# Designing a minibinder against SEH1

The target is protein SEH1 from flowering plants (Mesangiospermae), possibly a single domain of it: MAERKVAELGPGAACCGWNHCGRRFAAGAVDGSVSVYDLDASPSSKWQAHEHAILNVVWLPSEYGDAIACVCSDGTLSLWEEVAVDGQVKVFELLDSLELDRWQLQAEFQNIADPVSRFGKPACTSASLAWNPRRGGSQQASFAIGFNSDSPHFNCCKIWEFEEAHQRWLPLVELGSPDDKGDAVCAVAWAPNIGRPYEIIAVATCKAIAIWYVGLNSDSDGGPSTENVAVLSGHDGEVWQLEWDMGGMTLASTGGDGMIKLWQANLDGVWHEKAVLDCTGSHN

The starting design is an 88-residue helical minibinder: GDLSDEELFLARVFYKMMQKMIKKVFQKANNKYPKDEREKVQKAYNKIMEFLAKANRNDEDLIKFFKLFKSRSHLKKFMKDFLKEIKR

The predicted pose of the binder on its target:
Amino acid sequence: MAERKVAELGPGAACCGWNHCGRRFAAGAVDGSVSVYDLDASPSSKWQAHEHAILNVVWLPSEYGDAIACVCSDGTLSLWEEVAVDGQVKVFELLDSLELDRWQLQAEFQNIADPVSRFGKPACTSASLAWNPRRGGSQQASFAIGFNSDSPHFNCCKIWEFEEAHQRWLPLVELGSPDDKGDAVCAVAWAPNIGRPYEIIAVATCKAIAIWYVGLNSDSDGGPSTENVAVLSGHDGEVWQLEWDMGGMTLASTGGDGMIKLWQANLDGVWHEKAVLDCTGSHN
Amino acid sequence: GDLSDEELFLARVFYKMMQKMIKKVFQKANNKYPKDEREKVQKAYNKIMEFLAKANRNDEDLIKFFKLFKSRSHLKKFMKDFLKEIKR
């Protein structure tokens, strides 16, 4: 197994990530461009996905083919899908001269938090997007997204779902209370699901980490139910990341206070801090 | 490797925390430098991120990355120095 150069990042690279199999690497830049590097074959792709800084680049689950989500500092989300090259009769040679964009825009989401108009586009400093990791032919694609922005209306965590029947993305639910005044969302994580009839999503704000159950009590008229089942104290400082283990039972949070915290629900469904790892060296 | 699933989970969380710390240090440094020196800061950031990208590729490469640290004390000092710089 030969090691190859991972990537040659261009100027202004701000975010990056591997696809699920580790063969392709995507990077987003402050000028709005996105690059995709392939370890095994083709030259890298680069295109102008947005006019402003790319805050985050997230690969879609592998069952959808190779596709990426790009989150822009102006609050725009774009989904890009690689166009398959037809291998019939030297089509590759013709498409190289005619195919202008190897990556094709599948969807674009403008300003997902209405109201229209008087606030304009938000100024986002960060964004967190989490795909539903569940694989299954019957389950529609969905993701949760939240922003750290100067616009309270924009900061809510919102879940989007792809409606196969009409081939479009629809907002499914919003996670949060209207009374919370749109606290900035620092991190979102969607728990793997290995048998639950409901989904678990963790949302971190500057105040706390909220655990949401989605679809626990199905509601036929308003979409899935949402329930905030726990508010975790979080960190003394900014929450940087939320991560679920493979079983979707342990949540890890990291913060600017130098702590890593592990959270679990007990058998009664009550969420507790199970462990704290101090990375500051205070004990030594 | 000999890491349990729980240990690999924690290692990946730790790696991602380090990645975020490094990004914040470079953002802070970039704000301090004039425009004509920001290319230099960006090149340093790119080299570090390219190096770190290898560690996040799969479990085997993550294990190799953490073997570069000779002790838990060395790793803790590394994290402490970065956190101190961020808060400055």

The site combines strands and loops. Binder helix 1 lies across target Trp240, Glu243 and Ile260, helix 2 meets the segment around Leu9, and helix 4 reaches Cys279 and Thr280. All structures and outcomes here are computed, with no binding measurements behind them. Each variant is compared with the baseline, the best design up to that point.

## Helix 1 and partner swaps

What follows from M17Q in helix 1 together with N56A in helix 2?

Prediction: The modelled interface deteriorates. Binder Met17 packs against target Trp240, Thr254, Gly258 and Ile260. Glutamine loses the latter two while forming hydrogen bonds to Thr254 and the Gly255 backbone. Position 56 only grazes target Trp18 with either side chain.

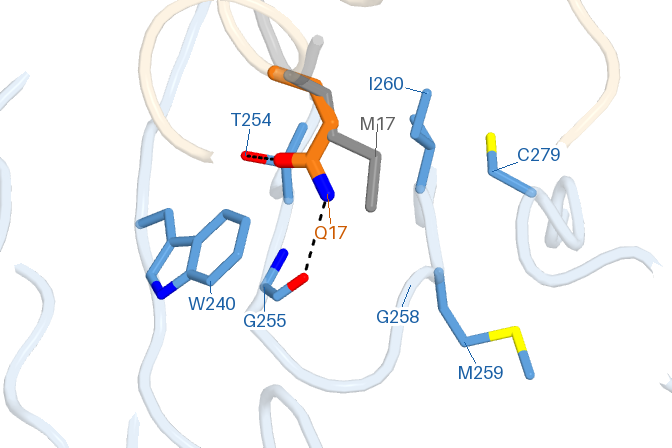
M17Q near target Trp240, Thr254 and Ile260, with the old side chain gray, the new one orange and target residues blue. Throughout, dashed lines are the polar contacts of just the one model drawn; the description keeps to bonds found in a majority of the models.

How does M17Q fare alone?

Prediction: It is predicted to bind worse. Binder Gln17 makes the same hydrogen bonds and this time keeps target Ile260 and reaches Cys279, though Gly258 is still lost. The new bonds probably fail to repay the cost of stripping water from an amide in a largely nonpolar spot.

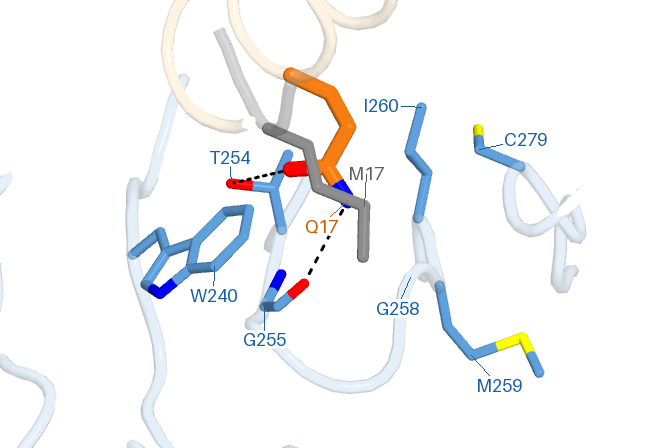
M17Q alone, with target Trp240, Thr254, Gly255 and Ile260.

What about L10E in helix 1 with K87R in helix 4?

Prediction: The predicted loss is large. Binder Leu10 rests on target Leu262, while Lys87 just brushes Gly256 and Asp257. The variant has no reliable placement, so its contacts cannot be read. A charge pressed against leucine is a plausible cause, but neither swap is tested alone.

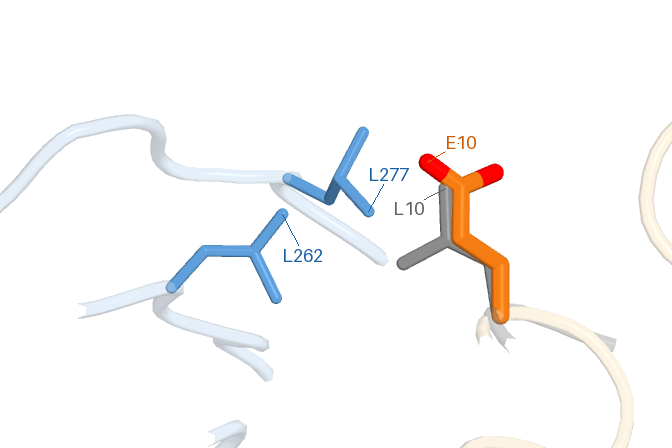
L10E laid onto the earlier design's pose, beside target Leu262 and Leu277.

## Helix 2

How does helix 2 take N46D, M49F and N56R together?

Prediction: Predicted affinity is much lower. Binder Asn46 hydrogen-bonds to the backbone of target Leu9 and Gly10, whereas Asp46 holds no lasting contact. The bulkier Phe49 reaches target Phe25, Arg56 skims Gly22, and the binder shifts position.

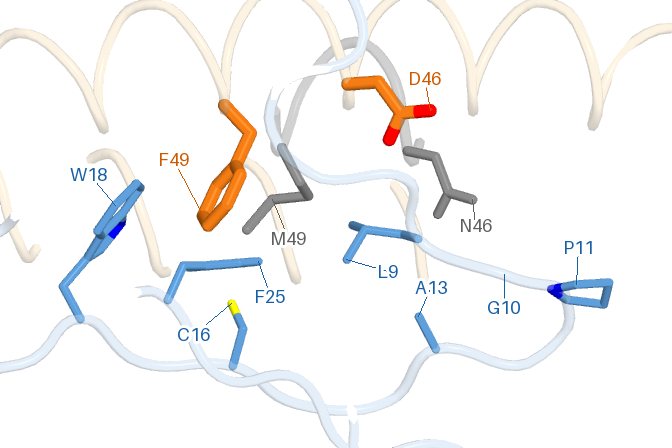
M49F and N46D, with target Leu9, Gly10 and Phe25.

And N46D by itself?

Prediction: This variant is predicted to bind worse. Binder Asp46 loses both backbone bonds and only grazes target Leu9. Asparagine's amide can donate hydrogen bonds and aspartate's carboxylate cannot, which may explain the result. The loss is smaller than with all three swaps, so the other two probably add damage.

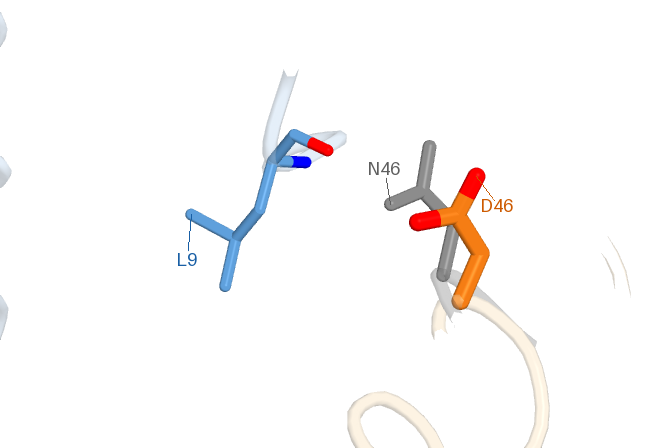
N46D beside target Leu9, with the old binder laid onto the new pose.

## Helices 3 and 4

What is the effect of M79I and I86V in helix 4?

Prediction: Predicted affinity is essentially unchanged, and the baseline stays. Binder Met79 packs on target Cys279 and Ile86 on Trp240, and neither replacement keeps its contact. These contacts seem dispensable, though binder Met17 now reaches Cys279 and may compensate.

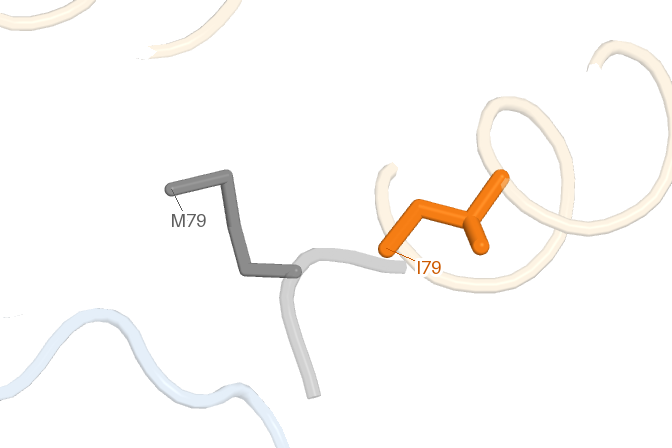
M79I, with the old binder laid onto the new pose and no target residue near enough to draw.

What does K70Q do in helix 3?

Prediction: The modelled interface improves, and this variant becomes the baseline. Binder Lys70 has no consistent partner, while Gln70 lightly touches target Leu277. Binder Phe66 now packs on Leu277 too, and Lys76 on Thr280. Removing a charge may let this edge settle against the nonpolar leucine.

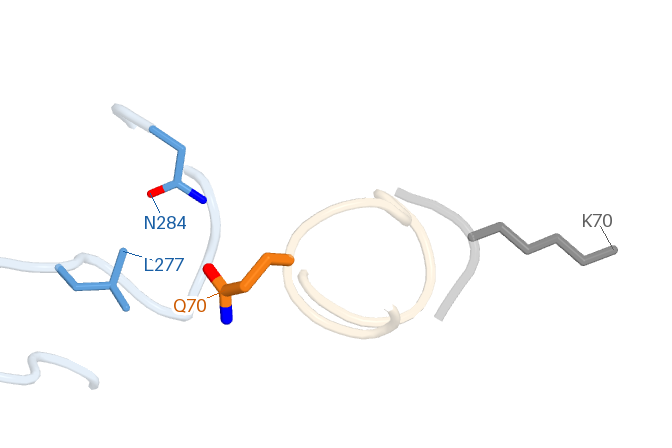
K70Q near target Leu277 and Asn284, with the old binder laid onto the new pose.

How does F66G, in the same helix, compare?

Prediction: It is predicted to be highly damaging. Glycine gives up the ring that covers target Leu277. The binder moves, its Leu10 leaves target Leu262, and its Lys76 and Lys80 leave Thr280. Glycine also tends to destabilize helices, so both packing and shape may suffer.

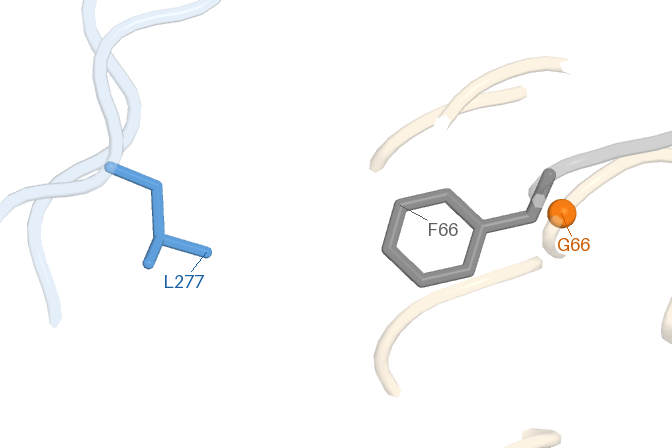
F66G beside target Leu277.

## Where helices 1 and 2 meet the target

What comes of K23E and K24R in helix 1?

Prediction: The pair is predicted to bind better and is carried forward. Binder Lys23 makes only glancing contacts in the baseline, while Glu23 packs on target Cys16 and Trp18. Arg24 preserves lysine's salt bridge to target Glu238 and its packing on Trp240. The pose shifts, and binder Tyr15 gains a hydrogen bond to the target Gly22 backbone. Neither swap can be credited separately.

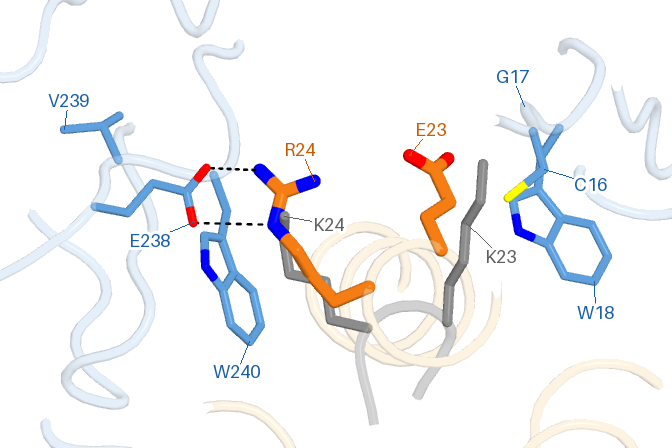
K24R and K23E with target Cys16, Trp18, Glu238 and Trp240, the old binder laid onto the new pose.

What happens with Y15T and K16R in helix 1, plus Q42L in helix 2?

Prediction: There is a predicted loss. Binder Thr15 no longer reaches target Gly22, and Arg16 touches Glu243 without lysine's salt bridge. Leu42 drops glutamine's hydrogen bond to the Leu9 backbone. Each swap removes a polar link, and any of them could contribute.

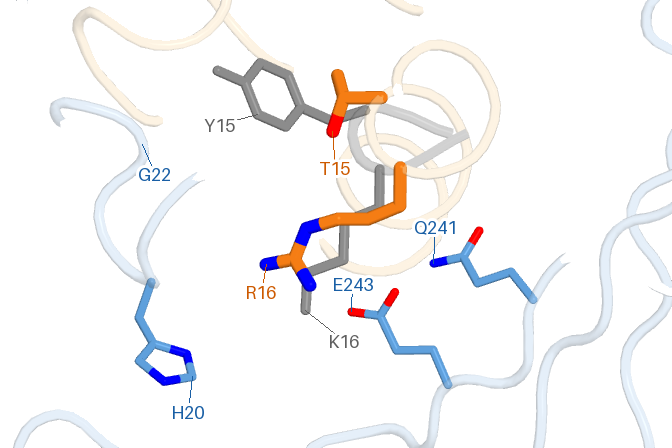
K16R and Y15T, with target Gly22, Gln241 and Glu243.

What about Y15F and F26N in helix 1, plus Y45Q in helix 2?

Prediction: This combination is predicted to be advantageous, and all three swaps join the baseline. Binder Phe15 trades the Gly22 bond for packing on target Trp18. Phe26 and Tyr45 both press on the region around target Leu9, which their smaller replacements only skim. Binder Glu23 gains a bond to the Cys16 backbone, and Met17 a backbone bond to Gln241. Lost packing does not readily explain a gain, but removing two rings may let the helices seat better.

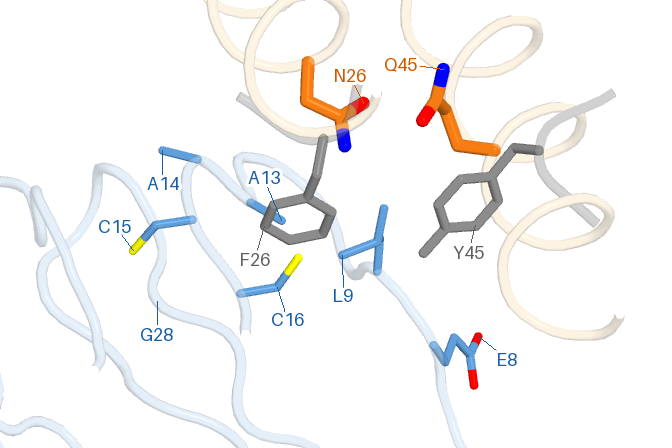
F26N and Y45Q, with target Leu9, Ala13, Cys15 and Cys16.

How do F9H and F15Y in helix 1 fare with N46V in helix 2?

Prediction: Predicted affinity is lower. Binder His9 keeps most of phenylalanine's packing and bonds to the backbone of target Glu243 and Asp245, while Tyr15 adds a hydrogen bond to Trp18. Val46 loses the Leu9 backbone bond, as aspartate did. Binder Met49 also leaves Trp18, and Glu50 loses its salt bridge to target Lys5. These losses may outweigh the new bonds.

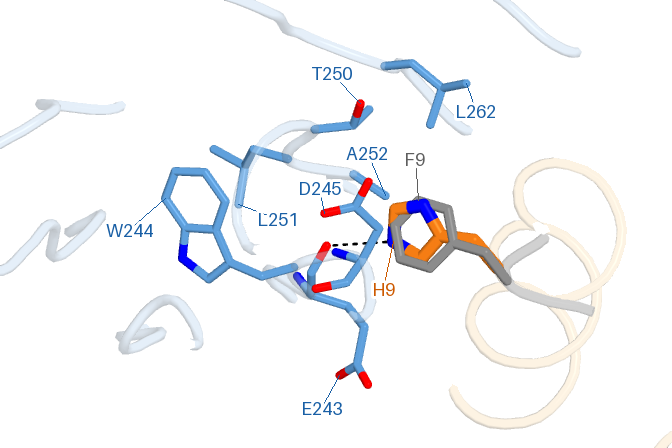
F9H among target Glu243, Trp244, Asp245 and Ala252.

What results from Q42R and N56G in helix 2?

Prediction: The modelled interface deteriorates. Binder Arg42 loses glutamine's bond to the target Leu9 backbone, and the Glu50 salt bridge to target Lys5 disappears. Position 56 hardly meets the target before or after, though glycine could loosen the helix.

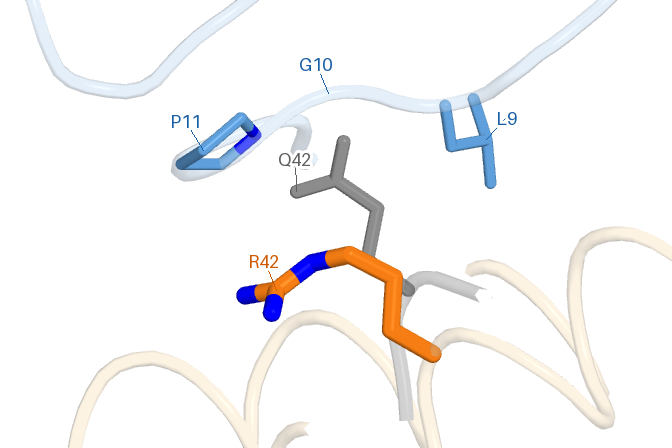
Q42R beside target Leu9, Gly10 and Pro11.

What do F15Y and M17I do in helix 1?

Prediction: The variant is predicted to bind far worse. Binder Tyr15 again hydrogen-bonds to target Trp18, and again binder Met49 loses Trp18 and Glu50 loses Lys5. Ile17 keeps target Trp240 and Thr254 but loses Gly258 and the backbone bond to Gln241. Branched isoleucine may fit less well than flexible methionine, but the hydroxyl at position 15 could share the blame.

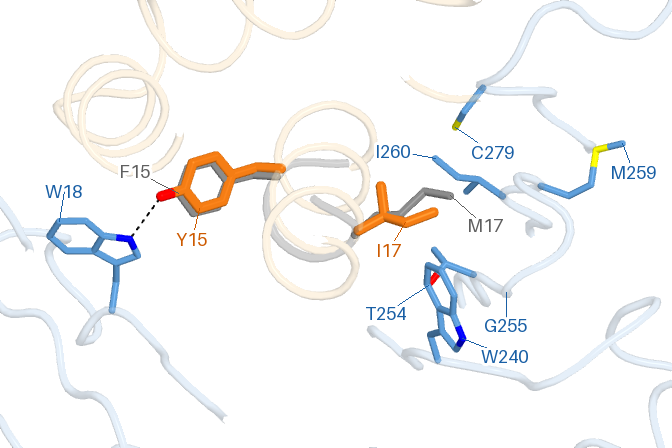
M17I and F15Y, with target Trp18, Trp240 and Thr254.

What is the effect of F9L and F14I in helix 1?

Prediction: Predicted affinity falls. Binder Leu9 loses target Trp244, and Ile14 keeps Ile260 but loses Cys279. Farther away, binder Asn46 loses its bond to the target Leu9 backbone. Both replacements are nonpolar, so size or shape is the likelier problem.

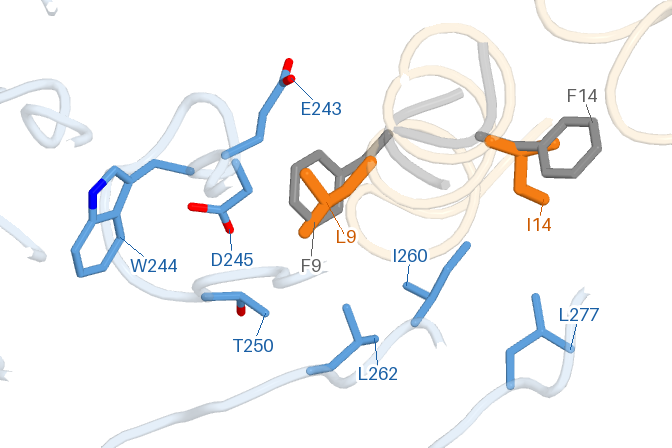
F9L and F14I, with target Glu243, Trp244 and Ile260.

## What SEH1 wants from a binder

The best design carries Y15F, K23E, K24R, F26N, Y45Q and K70Q. It is predicted to bind far better than the start, with a confidently modelled interface: GDLSDEELFLARVFFKMMQKMIERVNQKANNKYPKDEREKVQKAQNKIMEFLAKANRNDEDLIKFFKLFQSRSHLKKFMKDFLKEIKR

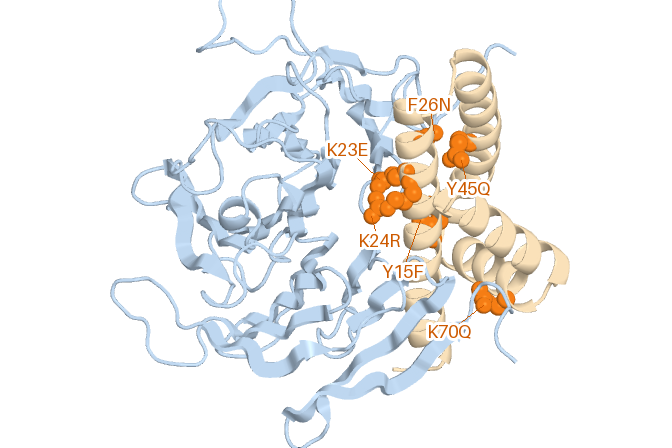
The final complex, with the target pale blue, the binder pale orange and side chains that differ from the start as orange spheres.

The predictions favor a nonpolar face on helix 1: binder Phe9 by target Trp244, Leu10 on Leu262, Phe14 on Ile260, Phe15 on Trp18, and Met17 between Trp240 and Thr254. On helix 3, they favor binder Phe66 and neutral Gln70 against target Leu277.

Around this core, they favor binder Lys16 and Arg24 facing target Glu243 and Glu238, Glu23 beside Cys16, and the amides of Gln42 and Asn46 bonding to the Leu9 backbone. Small polar residues at binder positions 26 and 45 appear preferable to rings.

The clearest swaps to avoid are M17Q, N46D and F66G, each predicted to be damaging alone. Evidence from combined swaps also argues against a charge at binder position 10 and against replacing the phenylalanines of the helix 1 core, even when the replacement adds a hydrogen bond.